A helical minibinder against a bacterial hydrogenase maturation protease

The starting design was a 76-residue minibinder that rested its second and fourth helices against a bacterial hydrogenase maturation protease. Every structure and outcome described here was computed, and none was measured.

Target sequence: MSMQLVVIAVGNDARGDDALGPLLLDRVVKAGFPGVRAQLEFQLQVEHALDISGAGLVLFIDAAHGLHTPYELSELEPARATPAFSHALAPAAVLAVLEQLEGHAPPAFLLRVRGEQFGLGDSLSPLAEAALPLAWELLATLLSAPSLAAWRRLLRVQLPQPS

Starting binder sequence: KSYYQRIIYFLNPSEIINLILYLADKDGKIIKESLEEAREVIKSVEKDLAPFFTDKQLEALEKVKEVVEKNLKQFQ

Along the binder's second helix, Ser14 hydrogen-bonded to target Glu47, Ile17 lay against target Val46, and Leu21 met target Val97 and Gln100. Binder Glu15, Asn18, Leu19 and Tyr22 faced a target loop, whose Arg80 formed a salt bridge with binder Asp25. The fourth helix ran across target Glu47, Leu50, Asp51 and Leu101. This design was the first reference, meaning the best design so far, on which each mutant was built.

The first mutant changed binder Lys63 to Ile, and the predicted interaction became much weaker than the reference's. The lysine, on the fourth helix, had leaned against target Leu101, and with isoleucine the binder could not be placed reliably. A lysine offers a flexible hydrocarbon stem while keeping its charge in water, something a short, branched side chain perhaps could not imitate.

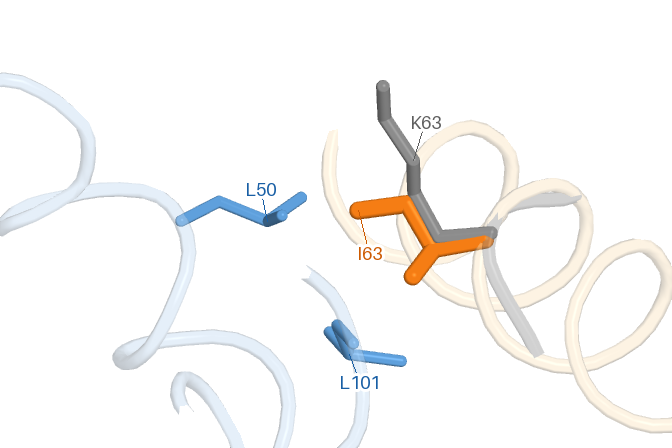
Binder Lys63 to Ile, overlaid on the reference pose near target Leu50 and Leu101, with the old side chain gray, the new one orange and target residues blue. Only one of the repeated predictions is pictured each time, with dashes for its possible hydrogen bonds; a bond that most other predictions lack is treated as absent in the text.

Changing binder Tyr4 to Trp and Leu21 to Glu probably impaired recognition severely, according to the model. Tyr4, on the first helix, had made no lasting contact, while Leu21 had rested on target Val97 and Gln100. No dependable bound arrangement emerged. Burying a charge beside a valine would be costly, although the two mutations were not separated.

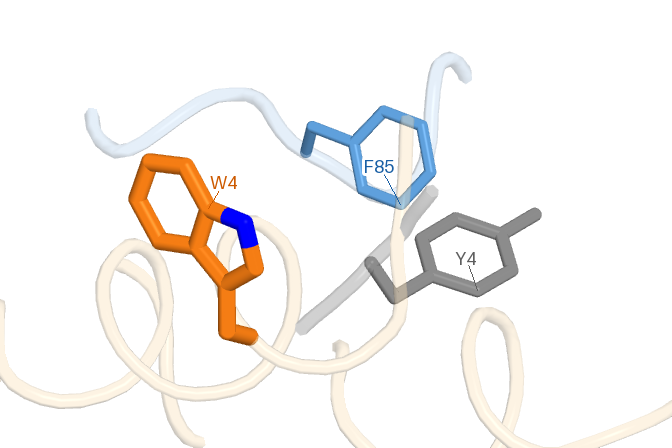
Binder Tyr4 to Trp, overlaid on the reference pose, with target Phe85.

With binder Asn12 changed to Ser and Tyr22 to Phe, modeling suggested that affinity was retained. Asn12 had only grazed target His87, and the serine found no regular partner. On losing its hydroxyl, the ring at position 22 shifted from target Ala84 and Phe85 to Pro83. The target loop seemed to accept either ring, and the reference stayed as it was.

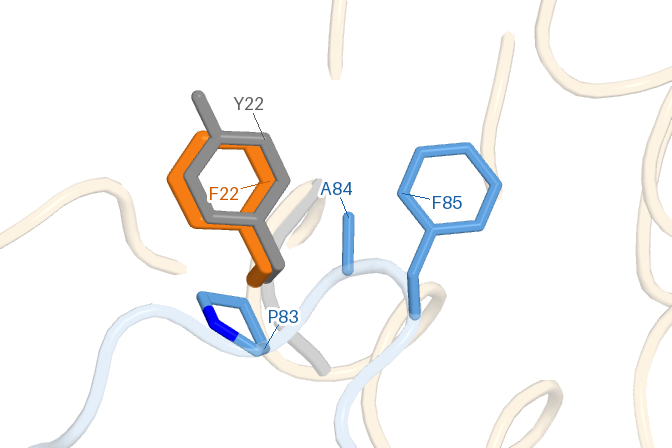
Binder Tyr22 to Phe, with target Pro83, Ala84 and Phe85.

The next mutant took binder Leu21 to Thr and Lys56 to Arg, which made the computed interaction far weaker. Leu21 had covered target Val97 and Gln100, and Lys56 had lain along target Glu47 and formed a salt bridge with Asp51. The mutant's placement was too uncertain to read contacts from. Arginine keeps the positive charge, so the smaller, more polar threonine was the likelier cause, though this pair could not establish that.

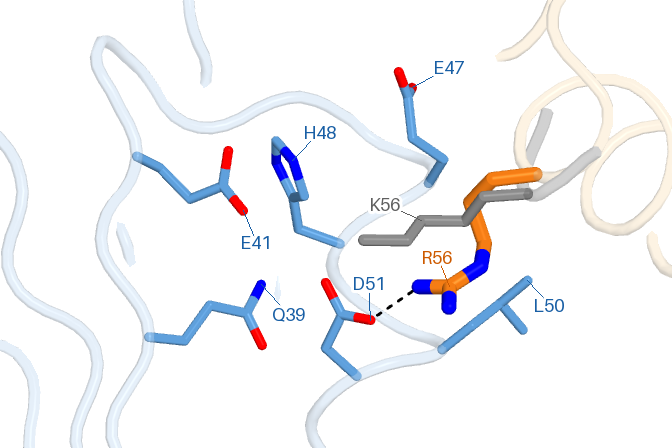
Binder Lys56 to Arg, with target residues including Glu47, His48, Leu50 and Asp51.

Binder Leu21 to His, made alone, was predicted to damage recognition badly. Where the leucine had fitted against target Val97 and Gln100, the model now offered no convincing complex. A change at this position was therefore enough to unsettle the modeled interface, presumably because a flat, polar ring suited the spot poorly.

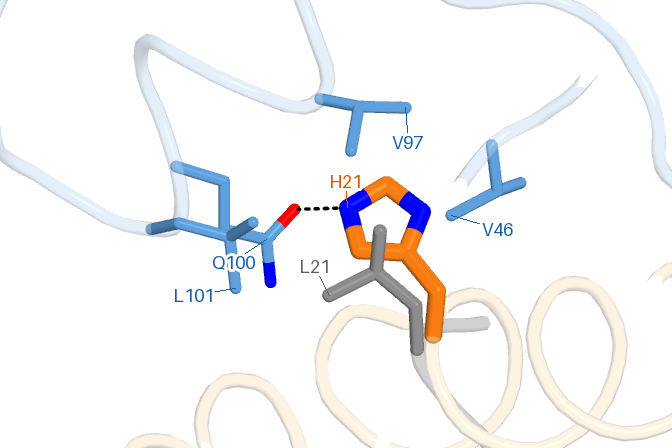
Binder Leu21 to His, with target Val46, Val97, Gln100 and Leu101.

When binder Lys43 went to Gln and Ala60 to Leu, the design gained modeled affinity. Position 43, on the third helix, had no steady hold on the target in either form. Ala60 had reached only target Glu47, whereas the leucine also reached Val46 and Leu50. Nearby, binder Asn18 and Leu21 picked up target Val46, binder Leu11 met target Phe85, and binder Lys63 left target Leu101. Filling hydrophobic space that alanine had left open was the plausible explanation, although the leucine was not tested alone. Both mutations were carried into the new reference.

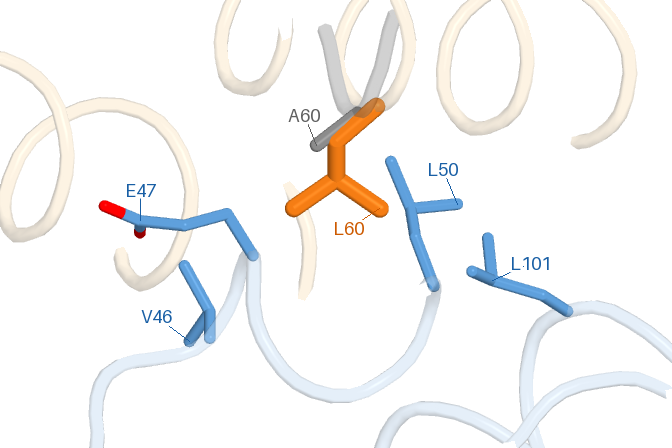
Binder Ala60 to Leu, with target Val46, Glu47, Leu50 and Leu101.

Relative to that reference, binder Leu21 to Val weakened the predicted interaction. The backbone hydrogen bond to target Gln100 survived, but the packing against target Val46, Val97 and Gln100 disappeared. Valine is hydrophobic too, but one carbon shorter, which suggested that this position needed reach as well as a nonpolar surface.

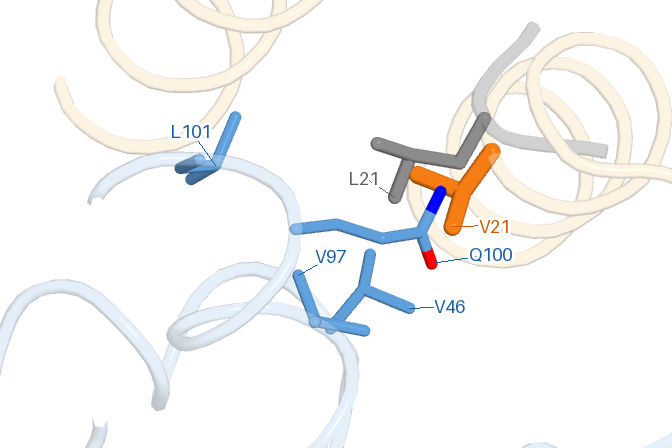
Binder Leu21 to Val, with target Val46, Val97, Gln100 and Leu101.

Binder Leu11 to Thr probably left recognition intact, according to the model. This loop residue lay against target Phe85 both before and after, so the contact apparently did not require a large hydrophobic side chain. The mutation was not kept.

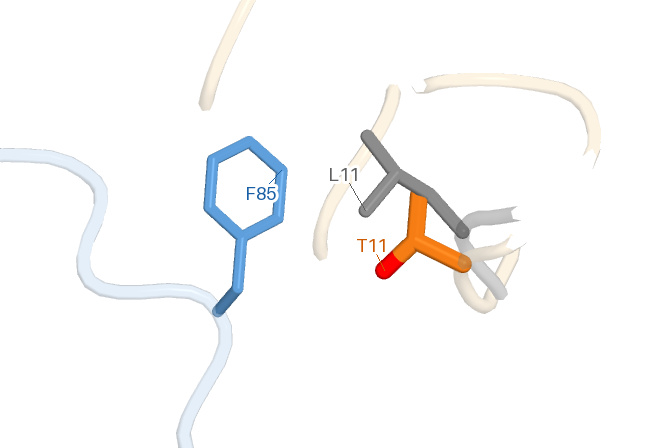
Binder Leu11 to Thr, with target Phe85.

On changing binder Ile20 to Leu and Leu60 to Val, modeling indicated a loss of affinity. Neither side chain at position 20 engaged the target consistently. The valine at 60 kept target Glu47 and Leu50 but fell short of Val46. A new hydrogen bond from binder Ser14 to target Gln45, and contact between binder Glu15 and target His87, did not compensate. Like the earlier alanine, valine may simply have been too short, though an effect of position 20 could not be excluded.

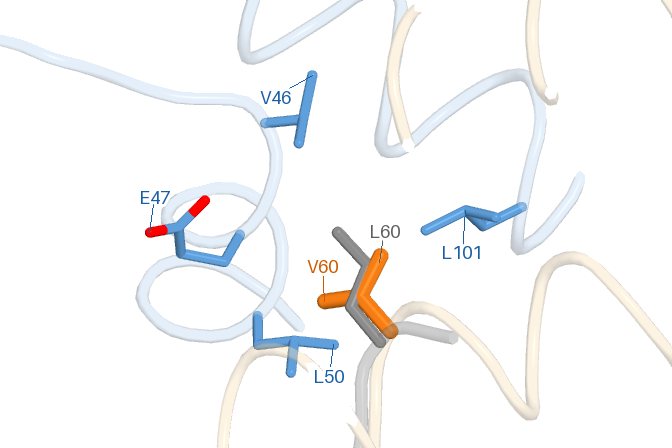
Binder Leu60 to Val, with target Val46, Glu47, Leu50 and Leu101.

Taking binder Ser14 to Ala and Glu15 to Ala made the computed interaction weaker. Ala14 still touched target Gln45 and added His87, but had no hydroxyl to bond with target Glu47. Position 15 went from brushing target Ser86 to resting on Phe85, and binder Leu21 lost target Val46. The missing hydrogen bond was a reasonable explanation, with the caveat that both residues changed together.

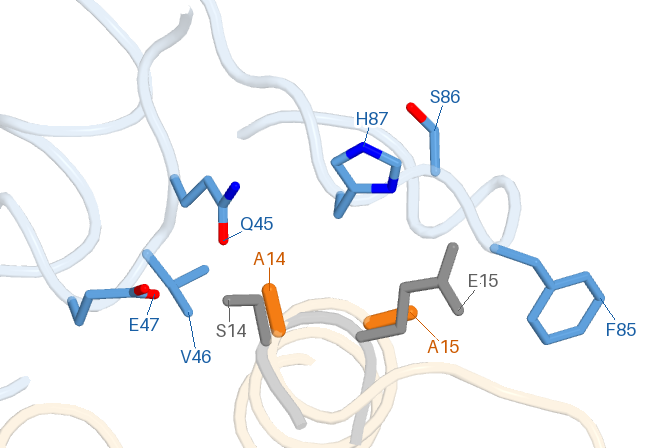
Binder Ser14 to Ala and Glu15 to Ala, with target residues including Gln45, Glu47, Phe85 and His87.

Binder Ile7 to Trp with Ser14 to Ile was expected to impair recognition greatly. Ile7 had only skimmed target Phe85, while Ser14 had sat against target Gln45 and bonded to Glu47. The model could not settle on a bound position for the mutant. Either a branched hydrocarbon in that polar site or the bulk of tryptophan might have been responsible.

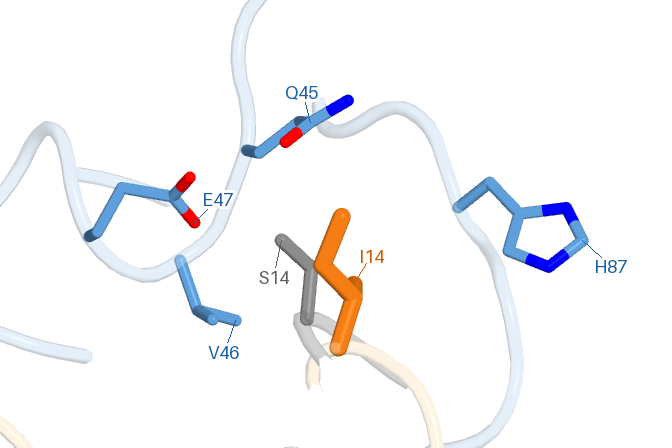
Binder Ser14 to Ile, with target Gln45, Val46, Glu47 and His87.

With binder Leu21 changed to Lys, predicted affinity fell sharply. The leucine had nestled among target Val46, Val97 and Gln100, and the lysine yielded no trustworthy complex. Lysine has ample length, so the trouble more likely lay in its charge and its unbranched shape.

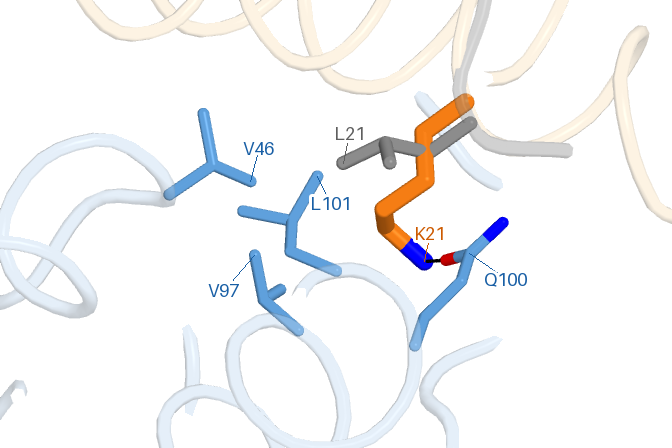
Binder Leu21 to Lys, with target Val46, Val97, Gln100 and Leu101.

Binder Ser14 to Asn together with Leu21 to Ile made the modeled interaction much weaker. The asparagine extended the serine's contacts, lying against target Gln45, Val46 and Glu47 and hydrogen-bonding to both the backbone and side chain of Glu47. The isoleucine kept only target Val97, giving up Val46 and Gln100 along with the backbone hydrogen bond. Those losses pointed toward position 21, where isoleucine has the same atoms as leucine but branches closer to the backbone.

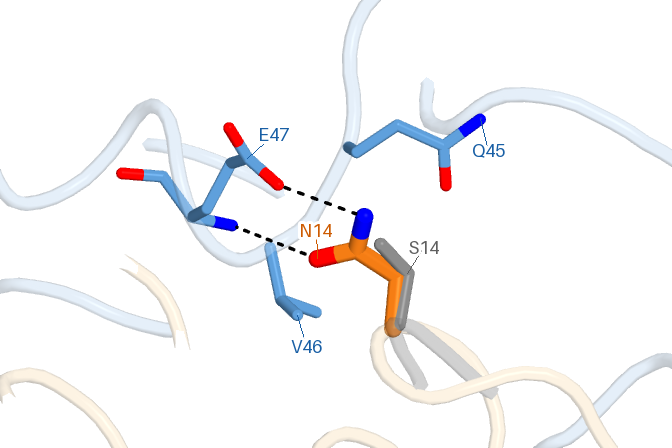
Binder Ser14 to Asn, with target Gln45, Val46 and Glu47.

Binder Ser14 to Asn was then paired with Asp27 to Gly, and in the model recognition was probably unchanged. The asparagine made the same contacts again, and position 27 stayed at the fringe of target Arg80. Binder Lys56 gained target Leu50, while packing was lost between binder Leu21 and target Val46 and between binder Gln57 and target Glu47. Asparagine thus appeared tolerable, which strengthened the case against the isoleucine in the previous mutant. Neither mutation was carried forward.

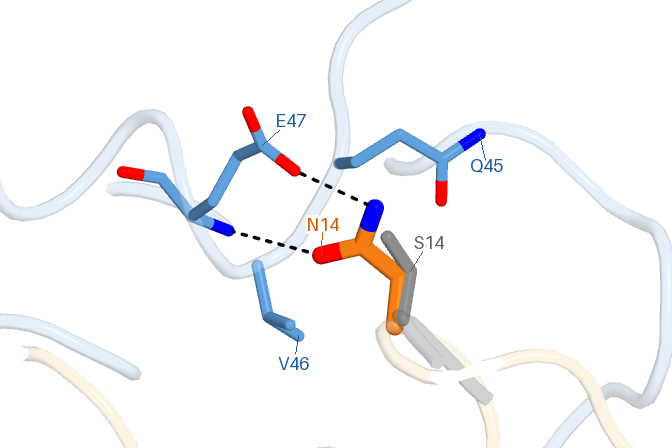
Binder Ser14 to Asn, shown beside target Gln45, Val46 and Glu47.

After binder Gln57 went to Arg and Glu59 to Arg, the design lost computed affinity. Position 57 exchanged its hydrogen bond to target Glu47 for a salt bridge, while position 59 nearly let go of target Leu50. Binder Ser14 gained a bond to target Gln45 and binder Lys56 reached target Leu50, but binder Leu21 lost target Val46. An exposed salt bridge often yields little because water competes for both charges, and here it may not have repaid the lost packing.

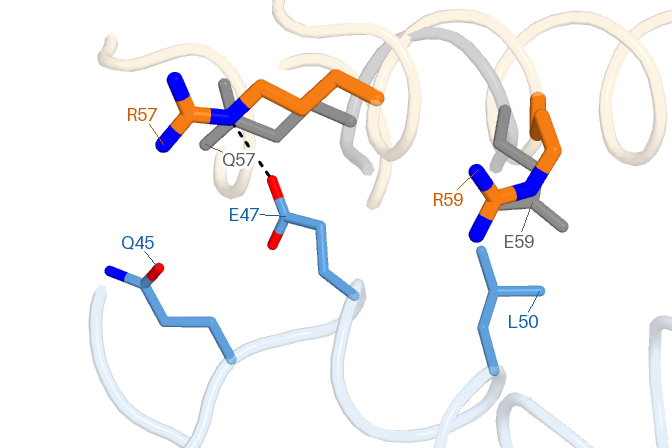
Binder Gln57 to Arg and Glu59 to Arg, with target Gln45, Glu47 and Leu50.

Binder Asn18 to Leu made the predicted interaction stronger than the reference's. Both side chains lay on target Val46, and binder Leu21 slipped off that valine, so the pattern of contacts alone did not explain the gain. The likely difference was chemical, since leucine can cover a valine without pulling a polar amide out of water. This mutant became the reference.

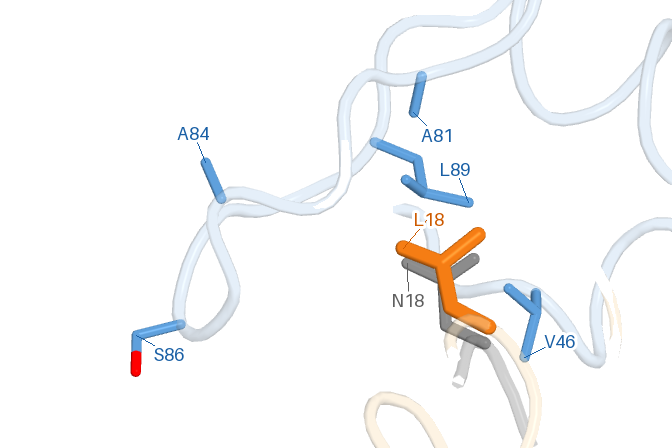
Binder Asn18 to Leu, with target residues including Val46, Ala81, Ala84 and Leu89.

Binder Pro13 to Phe with Leu19 to Ile probably enhanced recognition, according to the model. Neither position had held a steady contact in the reference. Now the phenylalanine lay over target Val46 and Glu47, and the isoleucine met target Pro83. Binder Ser14 traded its hydrogen bond to target Glu47 for bonds to Gln45 and the backbone of Val46, and its packing moved from Gln45 to Val46. Binder Asp25 lost some contact with target Arg80. Added hydrophobic coverage may have driven the gain, but the credit could not be divided, and both mutations entered the reference.

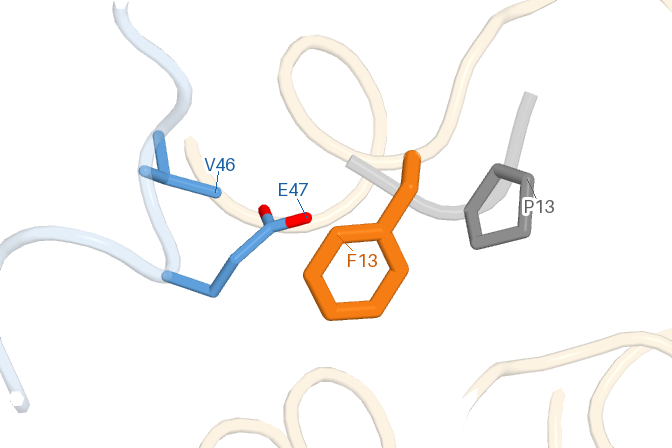
Binder Pro13 to Phe, with target Val46 and Glu47.

When binder Leu18 was changed to Lys, modeling suggested that affinity dropped. The leucine had by then been resting on target Val46 and Ala81, whereas the lysine only brushed Val46 and the target loop from Ala81 to Ala84. With both asparagine and lysine faring worse than leucine, the site appeared to prefer a nonpolar side chain, and the leucine stayed.

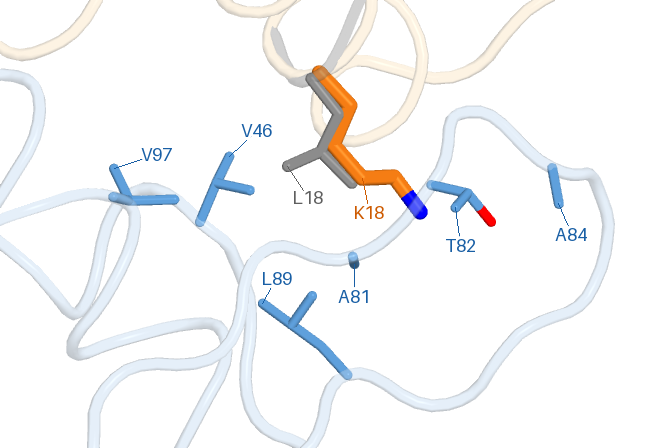
Binder Leu18 to Lys, with target residues including Val46, Ala81, Thr82 and Ala84.

The best design overall therefore carried Pro13 to Phe, Asn18 to Leu, Leu19 to Ile, Lys43 to Gln and Ala60 to Leu. It was predicted to bind far better than the starting design, and its interface was modeled with confidence.

Final binder sequence: KSYYQRIIYFLNFSEIILIILYLADKDGKIIKESLEEAREVIQSVEKDLAPFFTDKQLELLEKVKEVVEKNLKQFQ

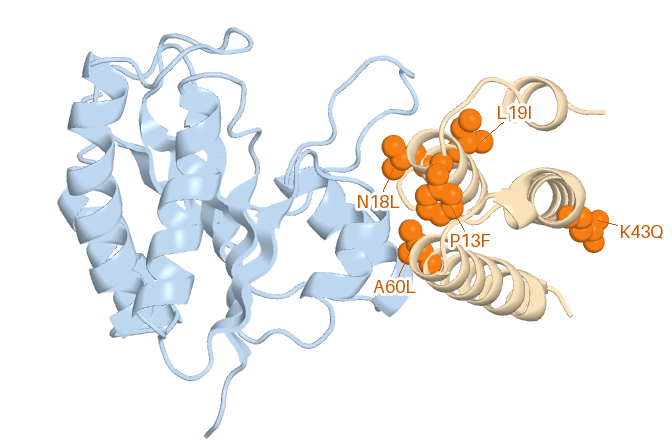
The whole final complex, with the target pale blue, the binder pale orange and the side chains that differ from the start as orange spheres.

What the predictions favored for this target was hydrophobic coverage around its Val46, supplied by binder Phe13, Ile17, Leu18 and Leu60, with binder Ile19 extending to target Pro83. Binder Leu21, against target Val97 and Gln100, was the most clearly demanding position, since every mutant that replaced it fared worse, even with a close chemical relative.

Around that center, the favored design kept a small hydrogen-bonding side chain at binder position 14, salt bridges from binder Asp25 to target Arg80 and from binder Lys56 to target Asp51, and a hydrogen bond from binder Gln57 to target Glu47. Binder Glu59, Lys63 and Val67 covered target Leu50 and Leu101. The predictions argued against polar or charged residues at binder positions 18 and 21, and against side chains that branch next to the backbone at 21 and 63. Less firmly, because the mutations came in pairs, they also disfavored a short side chain at 60, a nonpolar one at 14, and arginines at 57 and 59.